Target, the divalent-cation tolerance protein CutA from bacteria: MNKDQSWETETLVVLVTAPSAEAQALATKLLEAKLIACANILPSVLSIYSWKGETAVDQESLLVMKTRSEIYAQLEAKIKELHSYEVPEILAVSVERGSKAYLDWVKESLSKVGN

Starting binder, a nanobody: EVQLVESGGGLVQAGDSLRLSCTASGRSFSTKTVAWFRQAPGKEREFVSVITLKLDTPDYADSVRGRFSISADSAKNTVYLQMNSLKPEDTAVYYCAVEAKGVHHHRKRAGFYAHWGQGTQVTVSS

Residues are numbered sequentially along each chain, not by an antibody scheme. All structures and binding outcomes here come from computation, and none has been measured.

The site on CutA spans a helical patch (E22, L26, K29 and K80 to L82), the loop from H83 to V87, and strands bearing Y49, W51, D58 and E60. In the starting model, the binder's CDR2 lies on the helical patch, CDR1 meets the start of the loop, and CDR3 reaches across the loop to the strands. Each round mutates the best binder so far, called the incumbent.

Round 1 combines K32H, L55E and K101R, and predicted binding is greatly reduced. In the incumbent, binder K32 hydrogen-bonds to the target backbone at K80, H83 and Y85. Binder L55 rests against target E22, L26, K29 and L82, and binder K101 against target E86. The variant cannot be placed reliably, so its contacts are unknown. Glutamate would bring a negative charge beside two target leucines and an acid, and histidine lacks lysine's reach, but the blame cannot be divided.

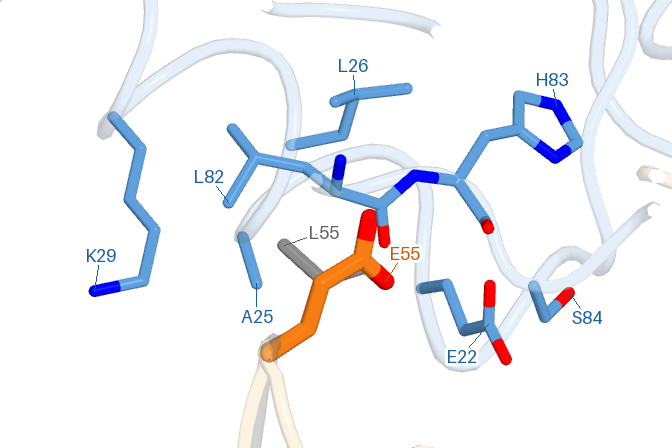
L55E, with the variant overlaid on the earlier pose, showing the old side chain in gray, the new one in orange and target residues including E22, L26, K29 and L82 in blue. Here and below, any dashes link polar atoms that lie close in one sampled model; only those that persist from model to model count as bonds in the text.

Round 2 makes T52L, T57N and G102Y, giving a poorer predicted binder. Beforehand, binder T52 and T57 both touch target E22, with T52 forming a hydrogen bond, and binder G102 pairs backbone to backbone with target V87. Leucine has no hydroxyl to offer, and tyrosine may disturb a loop shape that glycine allows. Without a dependable model of the new complex, both ideas remain inferences.

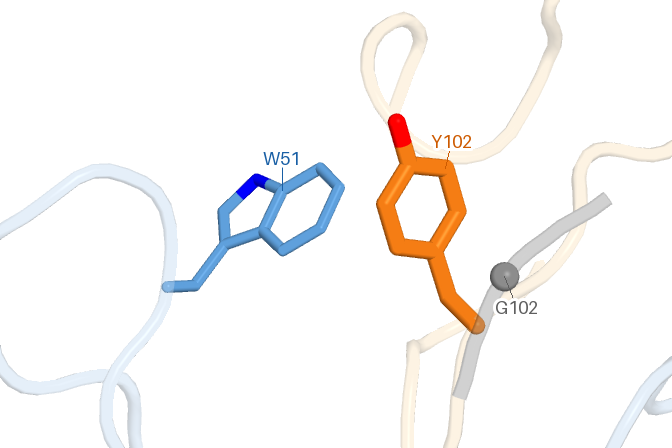
G102Y, shown with target W51.

In round 3, L55F, T57N and F112R together are expected to reduce affinity. The binding geometry is again uncertain. The mutations alter two binder residues on the helical patch and remove the ring that binder F112 lays against target W51, so the cost could arise in either region.

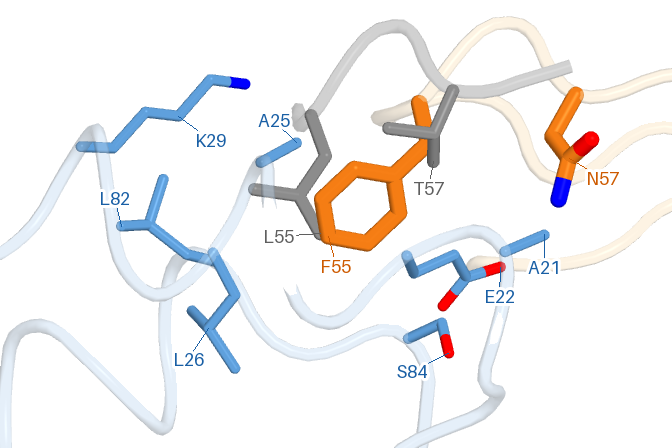
L55F and T57N, with target residues including A21, E22, L26 and L82.

Round 4 tries L55F with T33A and F112L, and the predicted effect is negative. No trustworthy pose emerges. Binder T33 only grazes target S84, so it has little contact to lose. Phenylalanine may be too bulky at position 55, or leucine may cover target W51 less well than a ring does, but neither change is tested alone.

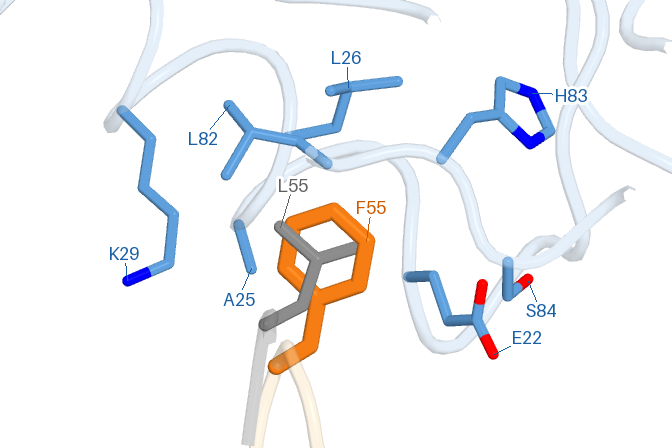
L55F, with target residues including E22, A25, L26, K29 and L82.

Round 5 introduces K32S, V103W and R109K; the variant is expected to be a weaker binder. Serine is probably too short for the backbone bonds of binder K32. Tryptophan greatly enlarges binder V103, which sits against target V87. Lysine keeps the charge of binder R109 but may not reproduce both its salt bridge to target D58 and its bond to the backbone of target V57. The variant's placement is too uncertain to separate these possibilities.

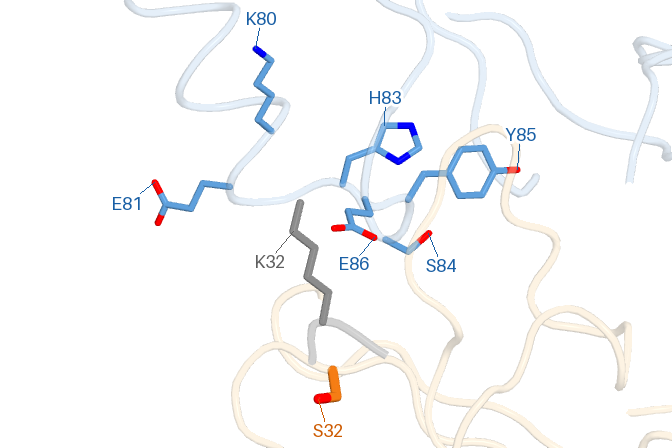
K32S, with target residues including K80, H83, S84 and Y85.

With T57S and D59P in round 6, predicted binding is reduced. Binder T57 leans on target E22, while binder D59 merely brushes target A21. These contacts explain little, and no reliable new pose is available, though proline may strain the backbone beside them. The starting design remains the incumbent.

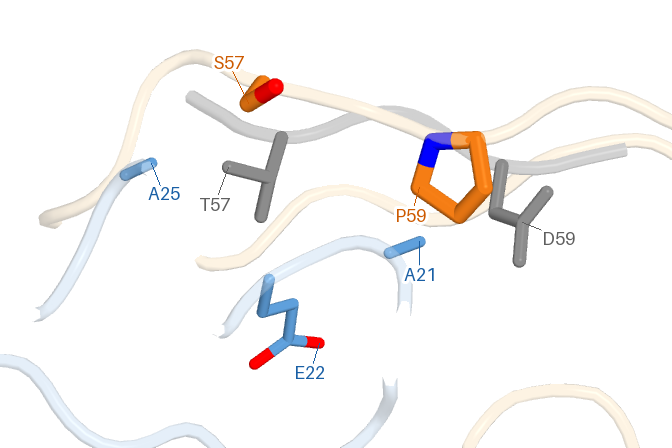
T57S and D59P, with target A21, E22 and A25.

Round 7 pairs H106N with G111E, and the result is a better predicted binder. Binder N106 keeps the histidine's packing and hydrogen bond with target D58 and adds a backbone hydrogen bond to target Y85. Binder E111 lies against target W51, which glycine hardly reaches. Neighbours shift too: binder H105 gives up packing on target Y85, replaces binder H104 against target Y49, and hydrogen-bonds to target E60. CDR3 plausibly fits better as a whole, and both mutations are carried forward with shared credit.

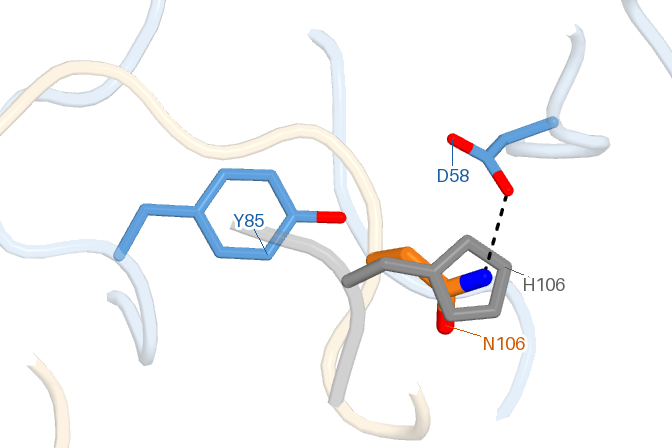
H106N, with target D58 and Y85.

Round 8 tests H104W alone, which is expected to reduce affinity. Binder H104 now packs against target Y85, whereas tryptophan scarcely meets it. Elsewhere some packing returns, but binder K32 loses its packing on target H83. The larger ring apparently cannot settle where histidine does, and it is not kept.

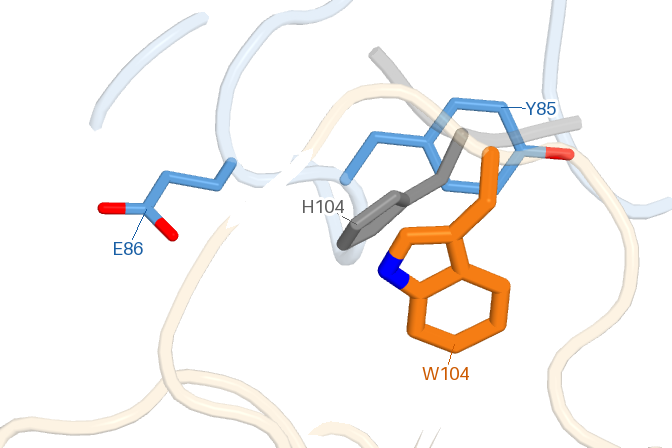
H104W, with target Y85 and E86.

Round 9 brings T52S, K54R and R107S, and predicted binding is improved. Binder R54 still rests on target L82 and gains a hydrogen bond to the backbone of target E81, a role suited to arginine's long, donor-rich side chain. Binder L55 extends its contact to target A25. Meanwhile, binder S52 touches target E22 without the former hydrogen bond, and binder S107 gives up a salt bridge to that same glutamate. The gains seem to outweigh these losses, perhaps because exposed polar pairs compete with water. All three mutations enter the incumbent.

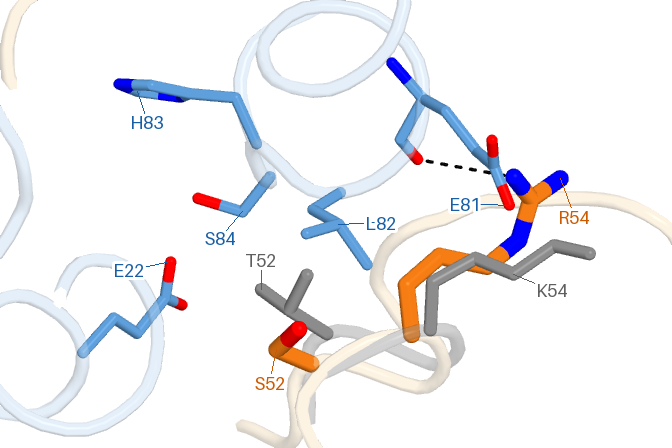
T52S and K54R, with target residues including E22, E81 and L82.

Round 10, with L55D and A100L, yields a far poorer predicted binder. It has no credible pose. Binder A100 has only a glancing contact with target E86, whereas binder L55 nestles among target E22, A25, L26, K29 and L82. As in round 1, an acid at position 55 accompanies a large loss, suggesting that this partly nonpolar patch resists a carboxylate. A100L may also contribute.

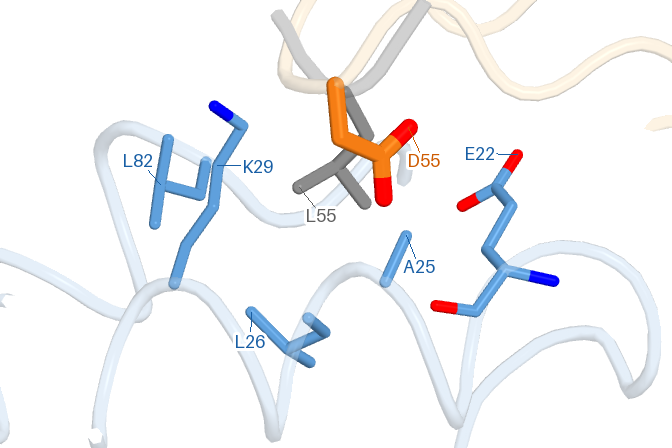
L55D, with the variant overlaid on the earlier pose beside target E22, A25, L26, K29 and L82.

For R109L in round 11, the predicted effect is negative. The salt bridge from binder R109 to target D58 disappears, and leucine finds no lasting partner. Other contacts lapse as well, including the hydrogen bond from binder H105 to target E60. Arginine probably helps hold CDR3 against this acidic strand, and it stays.

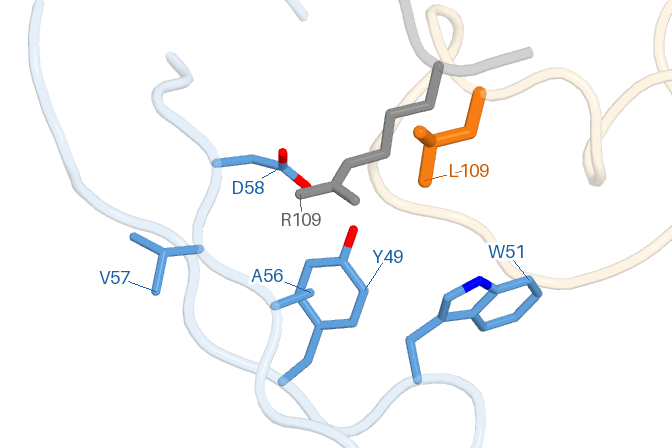
R109L, with target residues including W51, V57 and D58.

Round 12 makes H105S, which is expected to enhance affinity. Histidine contacts target S47, Y49 and E60 and hydrogen-bonds to E60 and Y85, while serine simply sits against target Y85. The gains appear nearby: binder K101 forms a salt bridge with target E86, binder G102 adds a backbone hydrogen bond to it, and binder H104 moves from target Y85 back to Y49. Although CDR1 loses some contact, the smaller residue seems to let its neighbours seat better. H105S is carried forward.

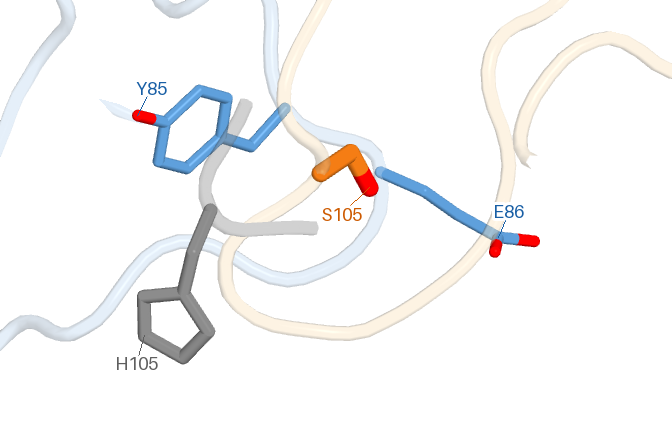
H105S, with the old binder overlaid on the new pose beside target Y85 and E86.

After T33V in round 13, predicted binding is essentially unchanged. Valine packs against target S84, which threonine only skims. Exchanging a hydroxyl for a methyl thus adds contact without evident benefit, and the incumbent keeps T33.

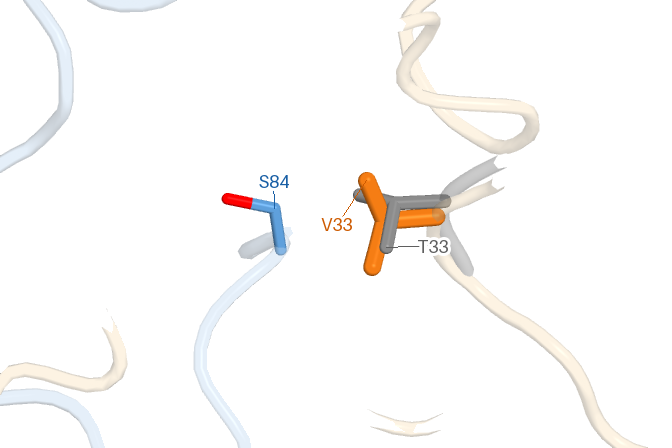
T33V, with target S84.

Round 14 substitutes L55I, and the variant is expected to be a weaker binder. Isoleucine retains target E22, K29 and L82 but loses A25 and L26. Both side chains are nonpolar and equal in size, so shape is the likely cause: isoleucine branches closer to the backbone. Leucine is retained.

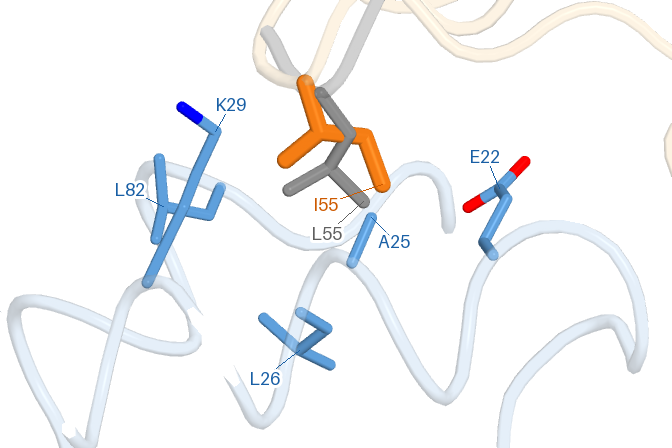
L55I, with target E22, A25, L26, K29 and L82.

Round 15 applies K32S by itself, and predicted binding is sharply reduced. Binder K32 hydrogen-bonds to the backbone of target K80 and H83 and lies along target S84; serine makes no persistent contact. Lysine's length and charge probably suit the carbonyls exposed where the target helix ends. The mutation is discarded.

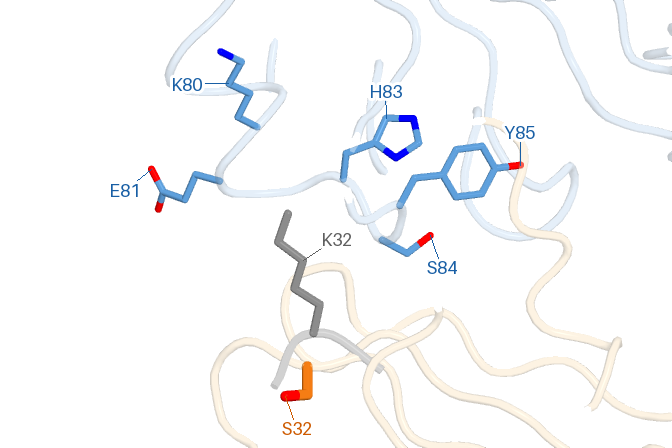
K32S, with target K80, E81, H83, S84 and Y85.

The best design overall is the incumbent from round 12: EVQLVESGGGLVQAGDSLRLSCTASGRSFSTKTVAWFRQAPGKEREFVSVISLRLDTPDYADSVRGRFSISADSAKNTVYLQMNSLKPEDTAVYYCAVEAKGVHSNSKRAEFYAHWGQGTQVTVSS

It carries T52S, K54R, H105S, H106N, R107S and G111E. It is a far better predicted binder than the starting nanobody, and its interface is modelled with moderate confidence.

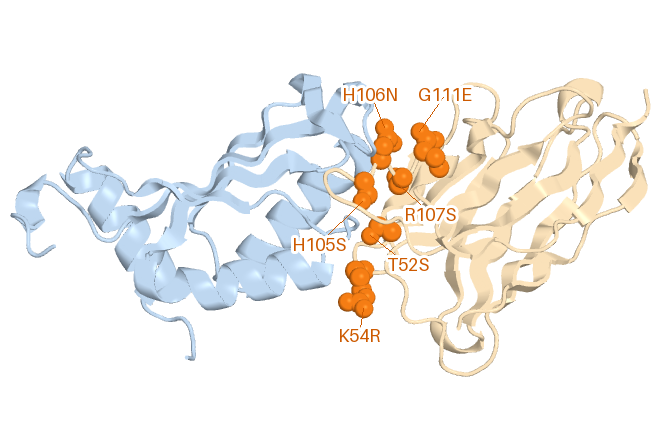
The whole final complex, with the target in pale blue, the binder in pale orange and side chains that differ from the start as orange spheres.

Against this face of CutA, the predictions favor three binder anchors, each supported by a single mutation: lysine at 32 for the backbone at the helix end, leucine at 55 for the helical patch, and arginine at 109 for target D58. They prefer a small serine to histidine at 105, with binder K101 and G102 engaging target E86 and V87. Binder N106 with E111, and S52 with R54 and S107, are favored as groups, while the case for keeping F112 against target W51 rests only on combined mutations. The changes to avoid are a short side chain at 32, isoleucine at 55, tryptophan at 104 and leucine at 109, and probably also an acid or an aromatic ring at 55.